How does an antibody grip a helical surface where greasy side chains lie beside charged ones? Covering hydrocarbon is favorable, but taking water away from a charge has a cost. That is the problem posed by this site on a DUF721 domain-containing protein from Cytophagales.

Target sequence: MSVTARKTQAQSVGEAFEAFLNAYKLRSRYNETYLVAYWEKLMGTSIAQRTEKLYINRGVLFLGISSAPLRQELVLAKSRIIALLNKEMGSEIITDVVFI

Starting antibody Fv: VH: EVQLVQSGAEVKKPGASVKVSCKASGYNSLDAWIHWVRQAPGQGLEWIGGISLKSGKAFYRRKFQGRVTMTADTSTSTVYMELSSLRSEDTAVYYCARRDRFTTFFRYWGQGTLVTVSS VL: DVQVTQSPSSLSASVGDRVTITCRSSESAYDEDGVEYFSWYLHKPGKAPQLLIYEASKRLSGVPDRFSGSGSGTDFTLTISSLQPEDFATYYCQQYRDNIITFGQGTKVEIK

Predicted complex (target, then binder):
């Protein structure tokens, strides 16, 4: 095994674990960054203007909504919101929505 | 609070048209849809169609296609449903009902408007 | 066009009875979302319909727990586990699909 091949193989194993861990962290940040960037486009101006907090933690979307009637309506729409967001992200990343 | 207030009762002759209004107030999301549902005496609920407050896009039940027109005035948050070529079978209480953009049901209803079609 | 057949058209029952009402749709209420967009309403004369159940089995806040919904695909059921005096009304199921609303024919629940 050449020095380059051994280095590539050792890097491959260590890089695979590092890439997995980094992709998990990057996927998490990418999903949150993407969601924040597209939130108004996905949900509309009315909802976006009343969204005080928005983040993802371990597949759970946390939403702070300033309007009580809007919050109540979004609670009733949780399943459709999850489906919309997962479709937009191309995978089933969001498993639940929690209103804070 | 969300409220839907409809125009008053109408008495019409066969062949005429009727235009019923529905004003939405309270929690204001112009992304909502206003649907129309009627109930003739002794009959069940019958969906007529719905219209987006924001875009003015409307969907009608096929049975009513060609006889119903829905319009929206976003400045007053008011929807209108006009039903033409009235027949005695069109005698009913007409309800407007609100569907929010992401919901699939009606939680908020107007008080109903009785339309009577008689000779 | 979607057809929704509700049964029975009427029934007589006593307070405390278990009541079961069924709806069958000509097209699945299942969406690619994995969600059943099927709802149940209570309707009393002179009043607007009241939502009870949405997404087949979810109870609206404030609705008593004696009301339960179940079903998937094309077959849906509303159950009232112990009928109360205020439950004598007409019940409607409703499917949503692609901006189209379809109601069942209604089930009148009358006091025996």
């Amino acid at each position: 095994m050449s020095v380059t091949a051994r280095k590539t193989q050792a890097q491959s194993v260590g890089e695979a674990f590092e890439a997995f861990l980094n992709a998990y962290k990057l996927r998490s940040r990418y999903n949150e960054t993407y969601l924040v960037a597209y939130w108004e486009k996905l949900m509309g101006t009315s909802i976006a203007q009343r969204t005080e907090k928005l983040y993802i933690n371990r597949g759970v979307l946390f939403l702070g909504i300033s309007s009580a009637p809007l919050r109540q309506e979004l609670v009733l729409a949780k399943s459709r919101i999850i489906a919309l967001l997962n479709k937009e992200m191309g995978s089933e990343i969001i498993t639940d929505v929690v209103f804070i | 609070e969300v409220q839907l207030v409809q125009s008053g009762a109408e008495v019409k002759k066969p062949g005429a048209s009727v235009k019923v209004s529905c004003k939405a107030s309270g929690y204001n999301s112009l992304d909502a849809w206003i649907h129309w549902v009627r109930q003739a005496p002794g009959q069940g609920l019958e969906w007529i169609g719905g219209i987006s407050l924001k875009s003015g896009k409307a969907f009608y039940r096929r049975k009513f296609q060609g006889r119903v027109t829905m319009t929206a005035d976003t400045s007053t948050s008011t929807v209108y449903m006009e039903l033409s070529s009235l027949r005695s079978e069109d005698t009913a209480v007409y309800y407007c009902a609100r569907r929010d953009r992401f919901t699939t049901f009606f939680r908020y209803w107007g008080q109903g408007t009785l339309v009577t079609v008689s000779s | 066009d979607v057809q929704v057949t509700q049964s029975p058209s009427s029934l007589s029952a006593s307070v405390g009875d278990r009541v079961t009402i069924t709806c069958r749709s000509s097209e699945s209420a299942y969406d690619e979302d994995g969600v059943e967009y099927f709802s149940w309403y209570l309707h009393k004369p002179g009043k607007a319909p009241q939502l009870l159940i949405y997404e087949a089995s979810k109870r609206l806040s404030g609705v008593p727990d004696r009301f339960s919904g179940s079903g998937s695909g094309t077959d849906f059921t509303l159950t009232i586990s112990s009928l109360q005096p205020e439950d004598f009304a007409t019940y409607y199921c409703q499917q949503y699909r692609d901006n189209i609303i379809t109601f069942g024919q209604g089930t009148k629940v009358e006091i025996k």

All structures and changes in binding here come from computation, not measurement. Binder residues are marked HC (heavy chain) or LC (light chain) and numbered sequentially along each chain; unmarked residues belong to the target. Each mutant is compared with the working design, the best so far, initially the starting Fv.

## Mutant 1

Q: Would the binder bind better or worse after swapping HC Arg98 to Lys, HC Arg101 to Ser, HC Thr104 to Asp and LC Tyr37 to Lys?

A: Far worse, by prediction. In the working design, HC Arg98 forms a salt bridge with Glu73, HC Arg101 hydrogen-bonds to the backbone of Leu42 and Met43, and the other two rest against Arg80. The mutant cannot be placed reliably, so the cause is unresolved.

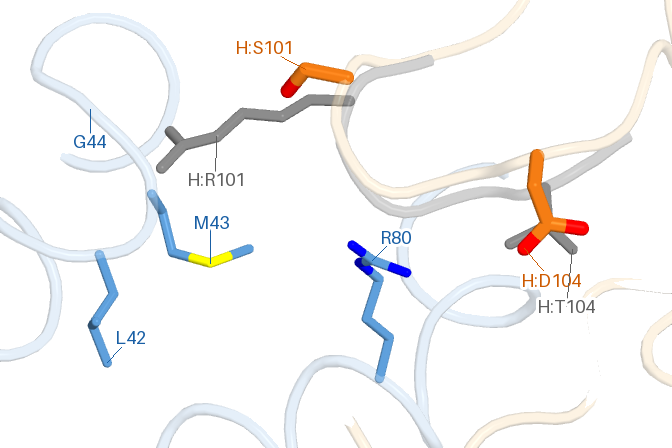
HC Arg101 to Ser and HC Thr104 to Asp near Leu42, Met43 and Arg80, with old side chains gray, new ones orange and target residues blue. Each close-up shows one of several predicted models, with close polar atoms joined by dashes; the discussion ignores those that don't recur across predictions.

## Mutant 2

Q: Would you expect HC Arg99 to Tyr, LC Asp33 to Val, LC Tyr54 to Met and LC Glu55 to His to help engage the target?

A: No, they should greatly hinder engagement. Removing the positive HC Arg99 from beside Arg80 looks helpful, but the LC swaps alter residues touching Ala83, Leu76 and Ser79, respectively. No dependable structure shows which matters.

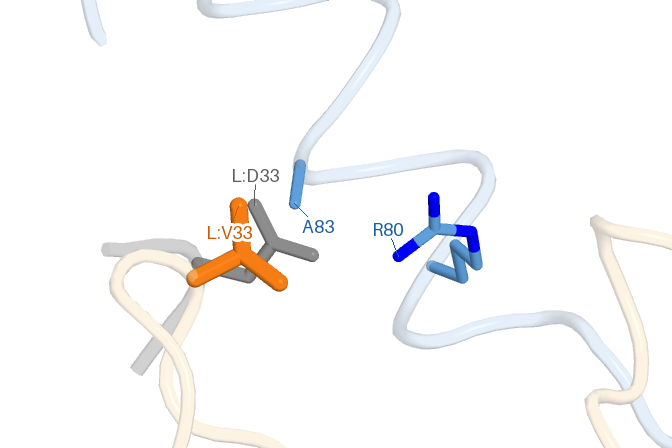
LC Asp33 to Val near Arg80 and Ala83.

## Mutant 3

Q: Which direction does affinity move with HC Tyr27 to Met, HC Arg98 to Tyr, HC Phe105 to Trp and LC Glu55 to Ala?

A: Steeply downward, in the model. The original residues supply a hydrogen bond and salt bridge to Glu73, packing against Leu76 and a hydrogen bond to Ser79. Losing several polar partners could explain the fall, though the new arrangement is uncertain.

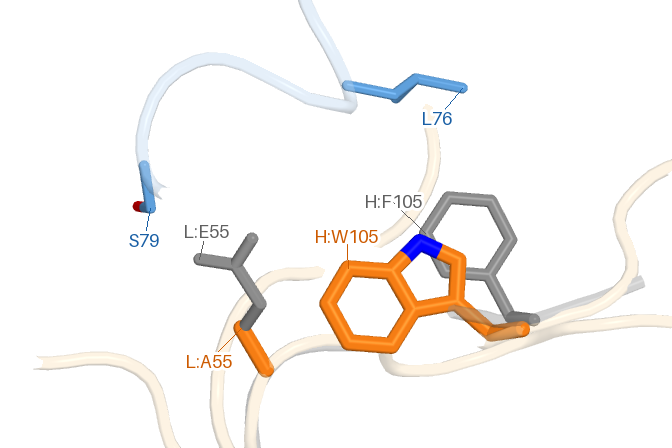
HC Phe105 to Trp and LC Glu55 to Ala near Leu76 and Ser79, with the mutant overlaid on the working design's pose.

## Mutant 4

Q: Does the LC Glu55 to Phe mutant hold onto the target as well as before?

A: No, it is predicted to hold on far less well. This CDR-L2 glutamate hydrogen-bonds to Ser79, which a bulky phenyl ring cannot do in its place. The mutant's pose is unclear, but a lone swap shows that the position is sensitive.

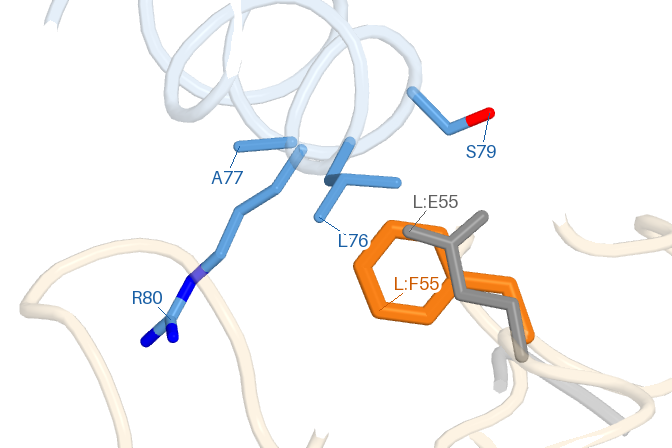
LC Glu55 to Phe near Leu76, Ser79 and Arg80.

## Mutant 5

Q: What happens to binding with HC Trp33 to Tyr, HC Arg99 to Leu, HC Arg101 to Lys and HC Phe102 to Leu?

A: Predicted binding goes down. HC Trp33 has no stable contact to lose, and HC Arg99 sits near a like charge. HC Arg101, however, bonds to target backbone, and HC Phe102 covers Met43, Ile47 and Leu84. What their replacements touch is uncertain, so blame cannot be assigned.

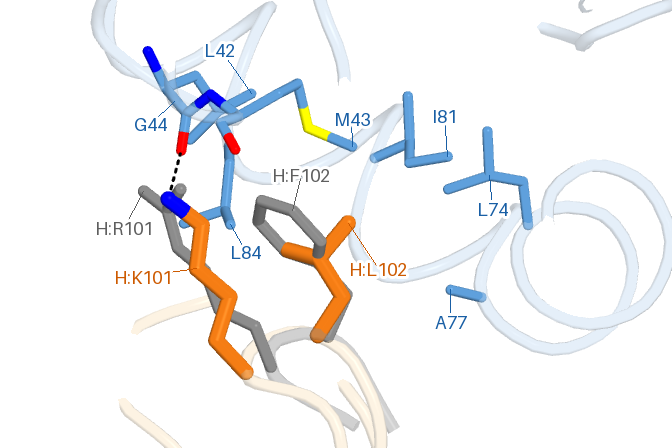
HC Phe102 to Leu and HC Arg101 to Lys near Leu42, Met43 and Leu84.

## Mutant 6

Q: Should I prioritize LC Leu60 to Ile when choosing which binders to make?

A: No particular reason; computed binding is about the same. Both isomers lie against Leu76, so this CDR-L2 contact seems indifferent to where the side chain branches. The working design keeps leucine.

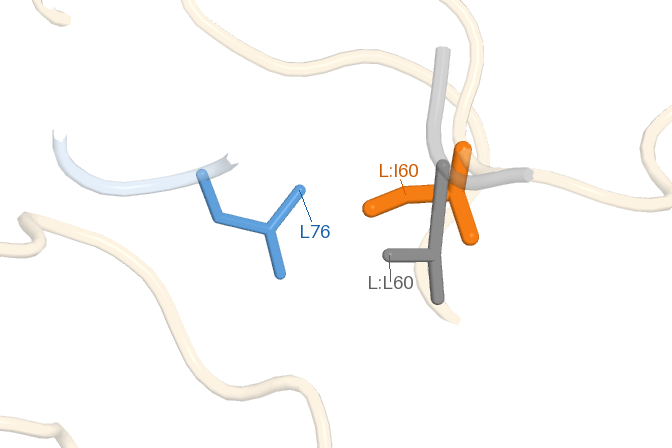
LC Leu60 to Ile beside Leu76.

## Mutant 7

Q: Would the binder bind better or worse after LC Glu55 to Gln?

A: Far worse, the prediction suggests. Glutamine is about the size of glutamate and could in principle still bond to Ser79, yet no trustworthy pose emerges. Since phenylalanine also fares badly, the charged carboxylate itself may matter.

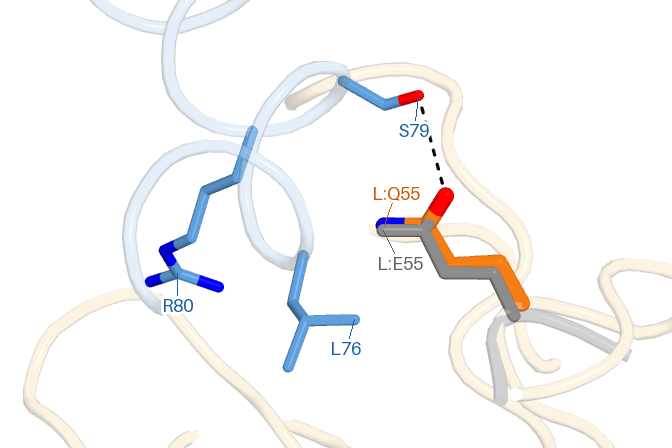
LC Glu55 to Gln near Leu76, Ser79 and Arg80.

## Mutant 8

Q: Would you expect HC Tyr27 to Asn and HC Asp100 to Ser to help engage the target?

A: No, modelled engagement seems unaffected. Serine removes a negative charge beside Glu73, and HC Leu30 gains packing. Asparagine bonds to the Pro69 backbone but gives up tyrosine's contacts with Leu70 and Glu73, while LC Glu32 loses its salt bridge to Lys87. Gains and losses may cancel, and neither swap is kept.

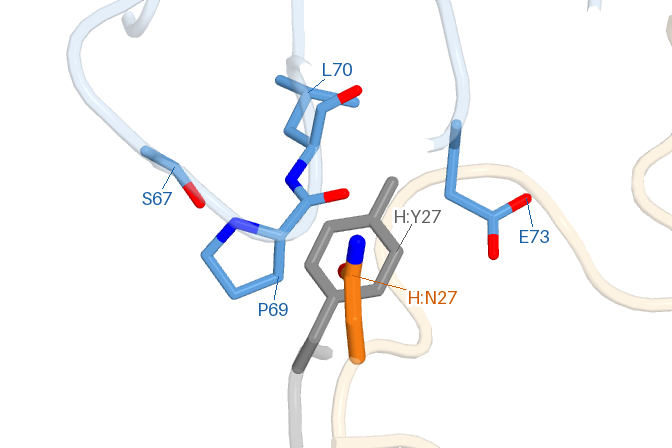
HC Tyr27 to Asn near Pro69, Leu70 and Glu73.

## Mutant 9

Q: Which direction does affinity move with HC Asp100 to Thr and HC Phe102 to Leu?

A: Upward, by prediction, and both CDR-H3 swaps enter the working design. Neutral threonine only grazes Glu73, presumably relieving the repulsion between two acids. Leucine keeps the Met43 contact and trades Ile47 and Leu84 for Ala77 and Arg80. Elsewhere, HC Leu30 settles against Ile47, Leu70 and Glu73, HC Arg99 and LC Tyr37 ease away from Arg80, and LC Glu32 loses Lys87. Neither swap is tested alone, so the credit belongs to the pair.

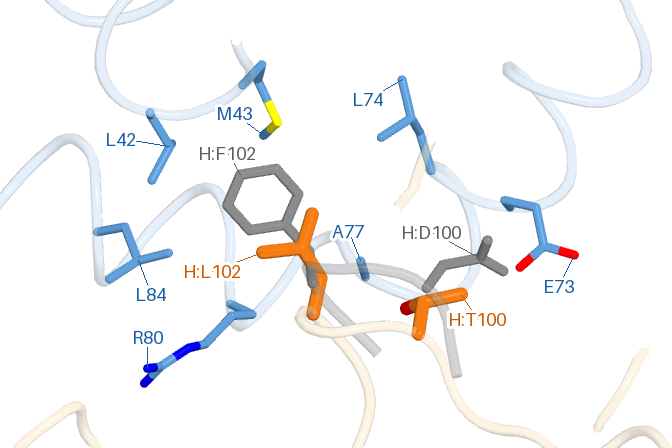
HC Phe102 to Leu and HC Asp100 to Thr near Met43, Glu73, Ala77 and Arg80.

## Mutant 10

Q: With HC Ser29 to Glu, HC Leu30 to Ile, HC Arg101 to Ile and LC Tyr54 to Leu, does the binder hold on as well as before?

A: No, its computed hold is far weaker. HC Ser29 only skims the target, but HC Leu30 covers the patch around Ile47 and Leu70, HC Arg101 bonds to backbone, and LC Tyr54 leans on Leu76. Without a reliable pose, the contacts cannot explain the loss.

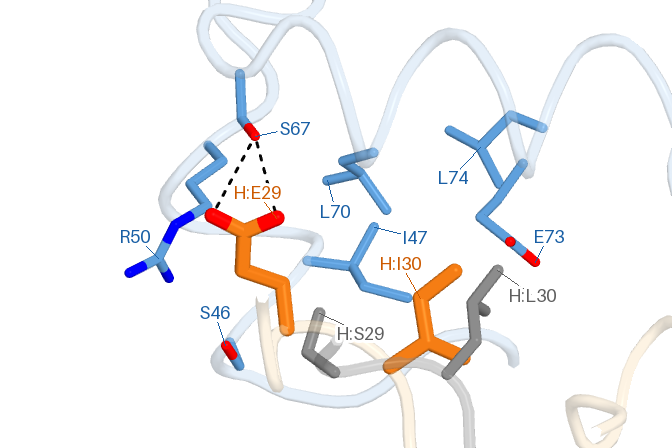
HC Ser29 to Glu and HC Leu30 to Ile near Ser46, Ile47 and Leu70.

## Mutant 11

Q: What happens to binding in the LC Tyr37 to Asn mutant?

A: It is predicted to rise sharply, and the swap is carried forward. Tyrosine at this CDR-L1 position now only brushes Arg80, whereas asparagine hydrogen-bonds to it. LC Asp31 also gains a salt bridge to Arg80, and LC Val35 gains packing there. The smaller amide probably lets the loop close around the arginine, offering oxygens to its charged tip.

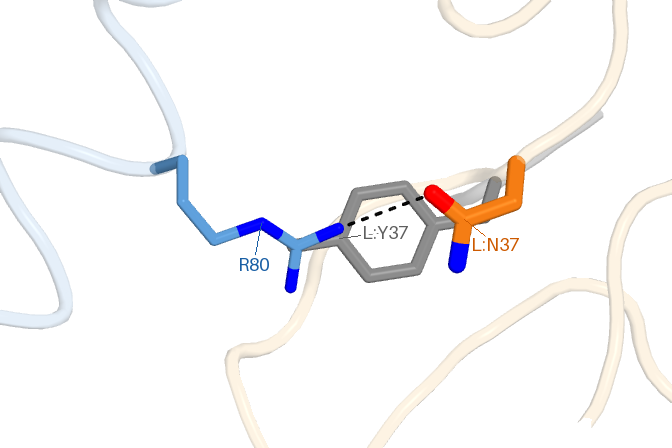
LC Tyr37 to Asn beside Arg80.

## Mutant 12

Q: Should I prioritize HC Tyr108 to Lys together with LC Tyr54 to Asp?

A: No, deprioritize it; predicted binding falls steeply. The HC swap loses only glancing contacts with Gln72 and Glu73. The framework residue LC Tyr54 covers Leu76, which aspartate scarcely reaches, and HC Thr103 loses that leucine too. Replacing a ring with a charge beside a greasy residue is the likelier cause, though it is not isolated.

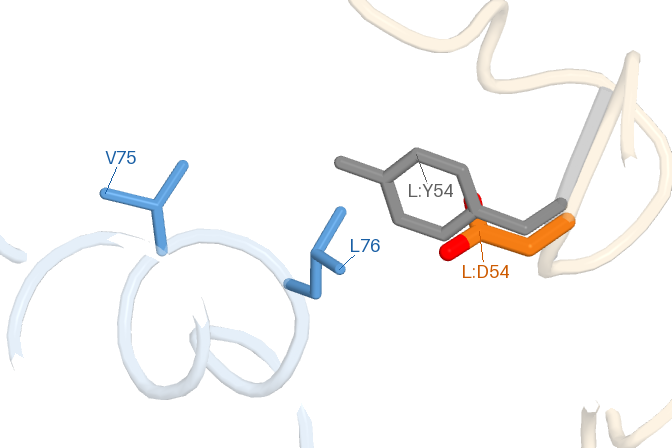
LC Tyr54 to Asp near Val75 and Leu76.

## Mutant 13

Q: Would the binder bind better or worse after HC Leu30 to Ile, HC Arg101 to Phe, HC Arg107 to Val and LC Val35 to Ile?

A: Better, according to the model, and all four join the working design. HC Phe101 exchanges a hydrogen bond to the Leu42 backbone for packing against Met43 and Ile47, natural partners for a ring. HC Ile30 keeps its predecessor's contacts except Leu74, LC Ile35 still meets Ser79 and Arg80, and HC Val107 largely releases Leu76. HC Ser29 also gains contacts with Ser46 and Arg50. Better nonpolar coverage may explain the rise, but no single swap can claim it.

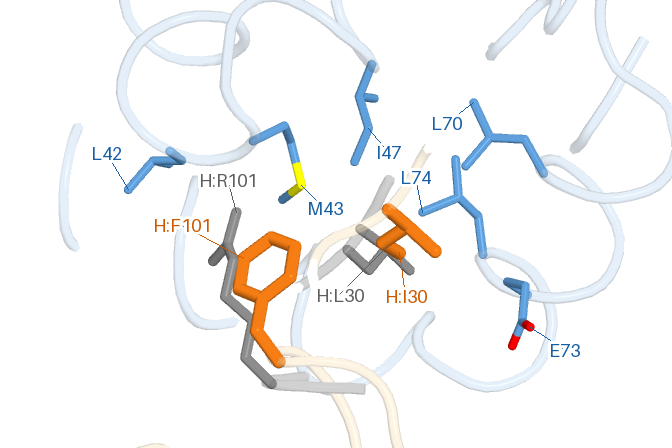
HC Leu30 to Ile and HC Arg101 to Phe near Met43, Ile47 and Leu70.

## Mutant 14

Q: Would you expect HC Ser29 to Thr to help engage the target?

A: No, predicted engagement hardly changes, and serine stays. This CDR-H1 serine has a backbone hydrogen bond with Ser46 and also bonds to Arg50. Threonine simply rests against both, which may make up for the lost bonds.

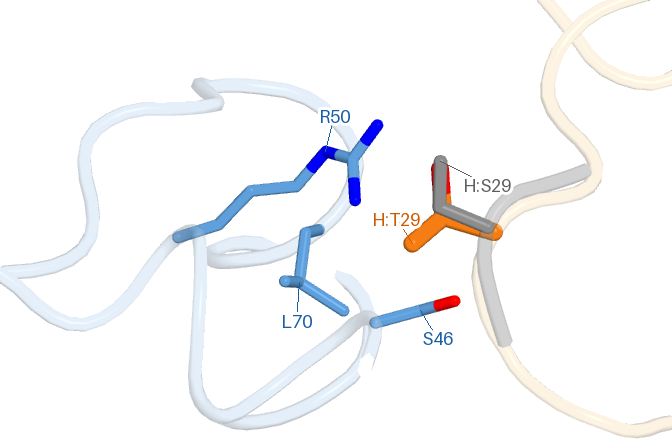
HC Ser29 to Thr near Ser46 and Arg50.

## Mutant 15

Q: Which direction does affinity move with HC Ser29 to Ile and HC Tyr108 to Ile?

A: Nowhere much; computed affinity stays put, as does the working design. HC Ile29 lies against Ser46 and Arg50 without hydrogen bonds, and HC Ile108, like the tyrosine, only grazes Glu73. A new salt bridge from LC Asp33 to Lys87 comes with no net gain.

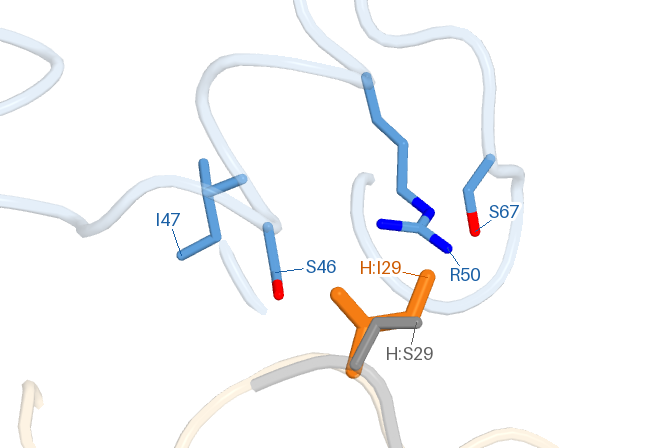
HC Ser29 to Ile near Ser46, Ile47 and Arg50.

## Mutant 16

Q: Does the HC Ser29 to Gln mutant hold onto the target as well as before?

A: Yes, about as well in the model, so serine remains. Glutamine keeps the backbone bond with Ser46 and the packing against Arg50, but hydrogen-bonds to Ser67 instead of Arg50. HC Tyr27 trades Leu70 packing for a bond to Glu73. This part of the site seems to accept several equivalent arrangements.

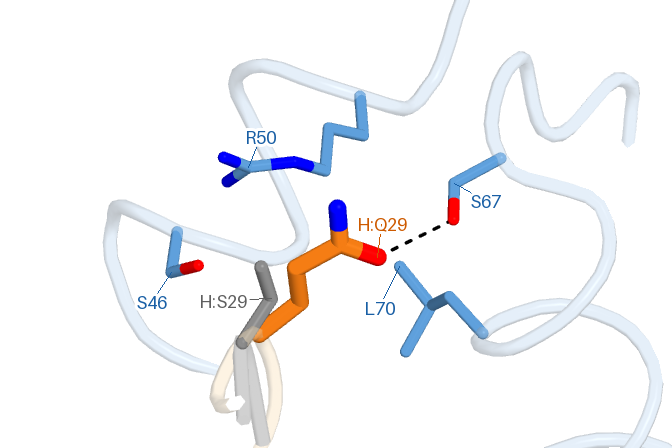
HC Ser29 to Gln near Ser46, Arg50 and Ser67.

## Mutant 17

Q: What happens to binding in the HC Leu102 to Gln mutant?

A: It is expected to drop sharply. Glutamine still touches Arg80 and adds a backbone hydrogen bond there, but loses Met43 and Ala77, while HC Ser29 loses contacts with Ser46 and Arg50. A polar amide apparently cannot replace hydrocarbon in this greasy spot.

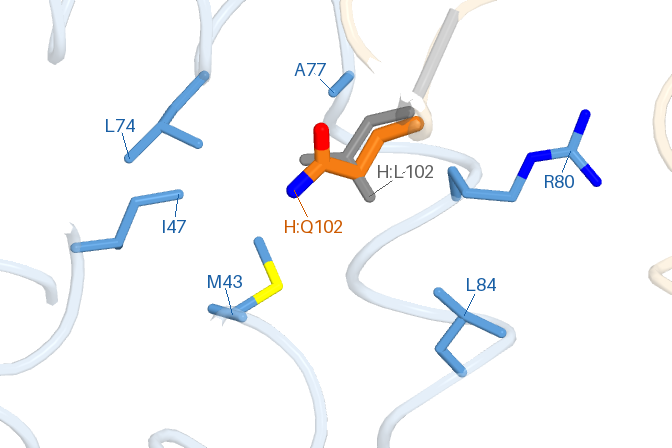
HC Leu102 to Gln near Met43, Ala77 and Arg80.

## Mutant 18

Q: Should I prioritize HC Ile30 to Arg together with HC Leu102 to Asp?

A: No; modelled binding falls a long way. Arginine abandons Ile47, Leu70 and Glu73, and aspartate, like glutamine, keeps Arg80 but loses Met43 and Ala77. HC Phe101 picks up Glu73, Leu74 and Ala77 without rescuing the mutant. Both swaps put charge where nonpolar packing was, so either may contribute.

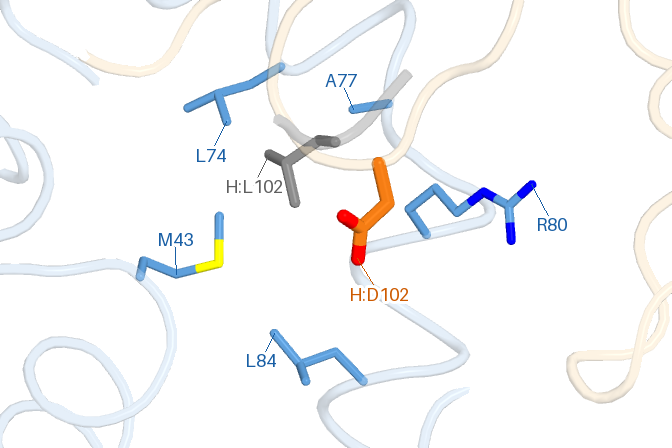
HC Leu102 to Asp near Met43, Ala77 and Arg80.

## What the target wants

The best design is mutant 13, which includes the swaps of mutants 9 and 11 and is predicted to bind far better than the start.

Final sequences: VH: EVQLVQSGAEVKKPGASVKVSCKASGYNSIDAWIHWVRQAPGQGLEWIGGISLKSGKAFYRRKFQGRVTMTADTSTSTVYMELSSLRSEDTAVYYCARRTFLTTFFVYWGQGTLVTVSS VL: DVQVTQSPSSLSASVGDRVTITCRSSESAYDEDGIENFSWYLHKPGKAPQLLIYEASKRLSGVPDRFSGSGSGTDFTLTISSLQPEDFATYYCQQYRDNIITFGQGTKVEIK

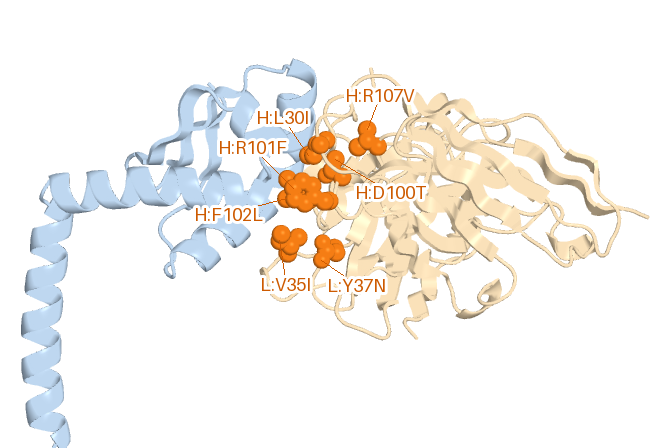
The final complex, with the target pale blue, the binder pale orange and side chains that differ from the start as orange spheres.

The predictions favor nonpolar side chains over the patch formed by Met43, Ile47, Leu70 and Ala77, supplied here by HC Ile30, HC Phe101 and HC Leu102, with HC Tyr27 alongside. The evidence is most direct for HC Leu102. Leu76 is covered by the rings of HC Phe105 and LC Tyr54, though neither is tested alone.

They also favor well-matched polar partners. Arg80 suits the small amide of LC Asn37, backed by the acids LC Asp31 and LC Asp33. Ser79 pairs with LC Glu55 and LC Lys58, and Glu73 with positive HC Arg98 beside neutral HC Thr100.

HC Ser29 tolerates threonine, isoleucine or glutamine, and LC Leu60 tolerates isoleucine, without predicted gain. The predictions argue against a polar replacement for HC Leu102, a return to tyrosine at LC Asn37, or giving up the carboxylate of LC Glu55, even for its amide. More tentatively, they discourage an acid next to Glu73 and a charge in place of HC Ile30 or LC Tyr54.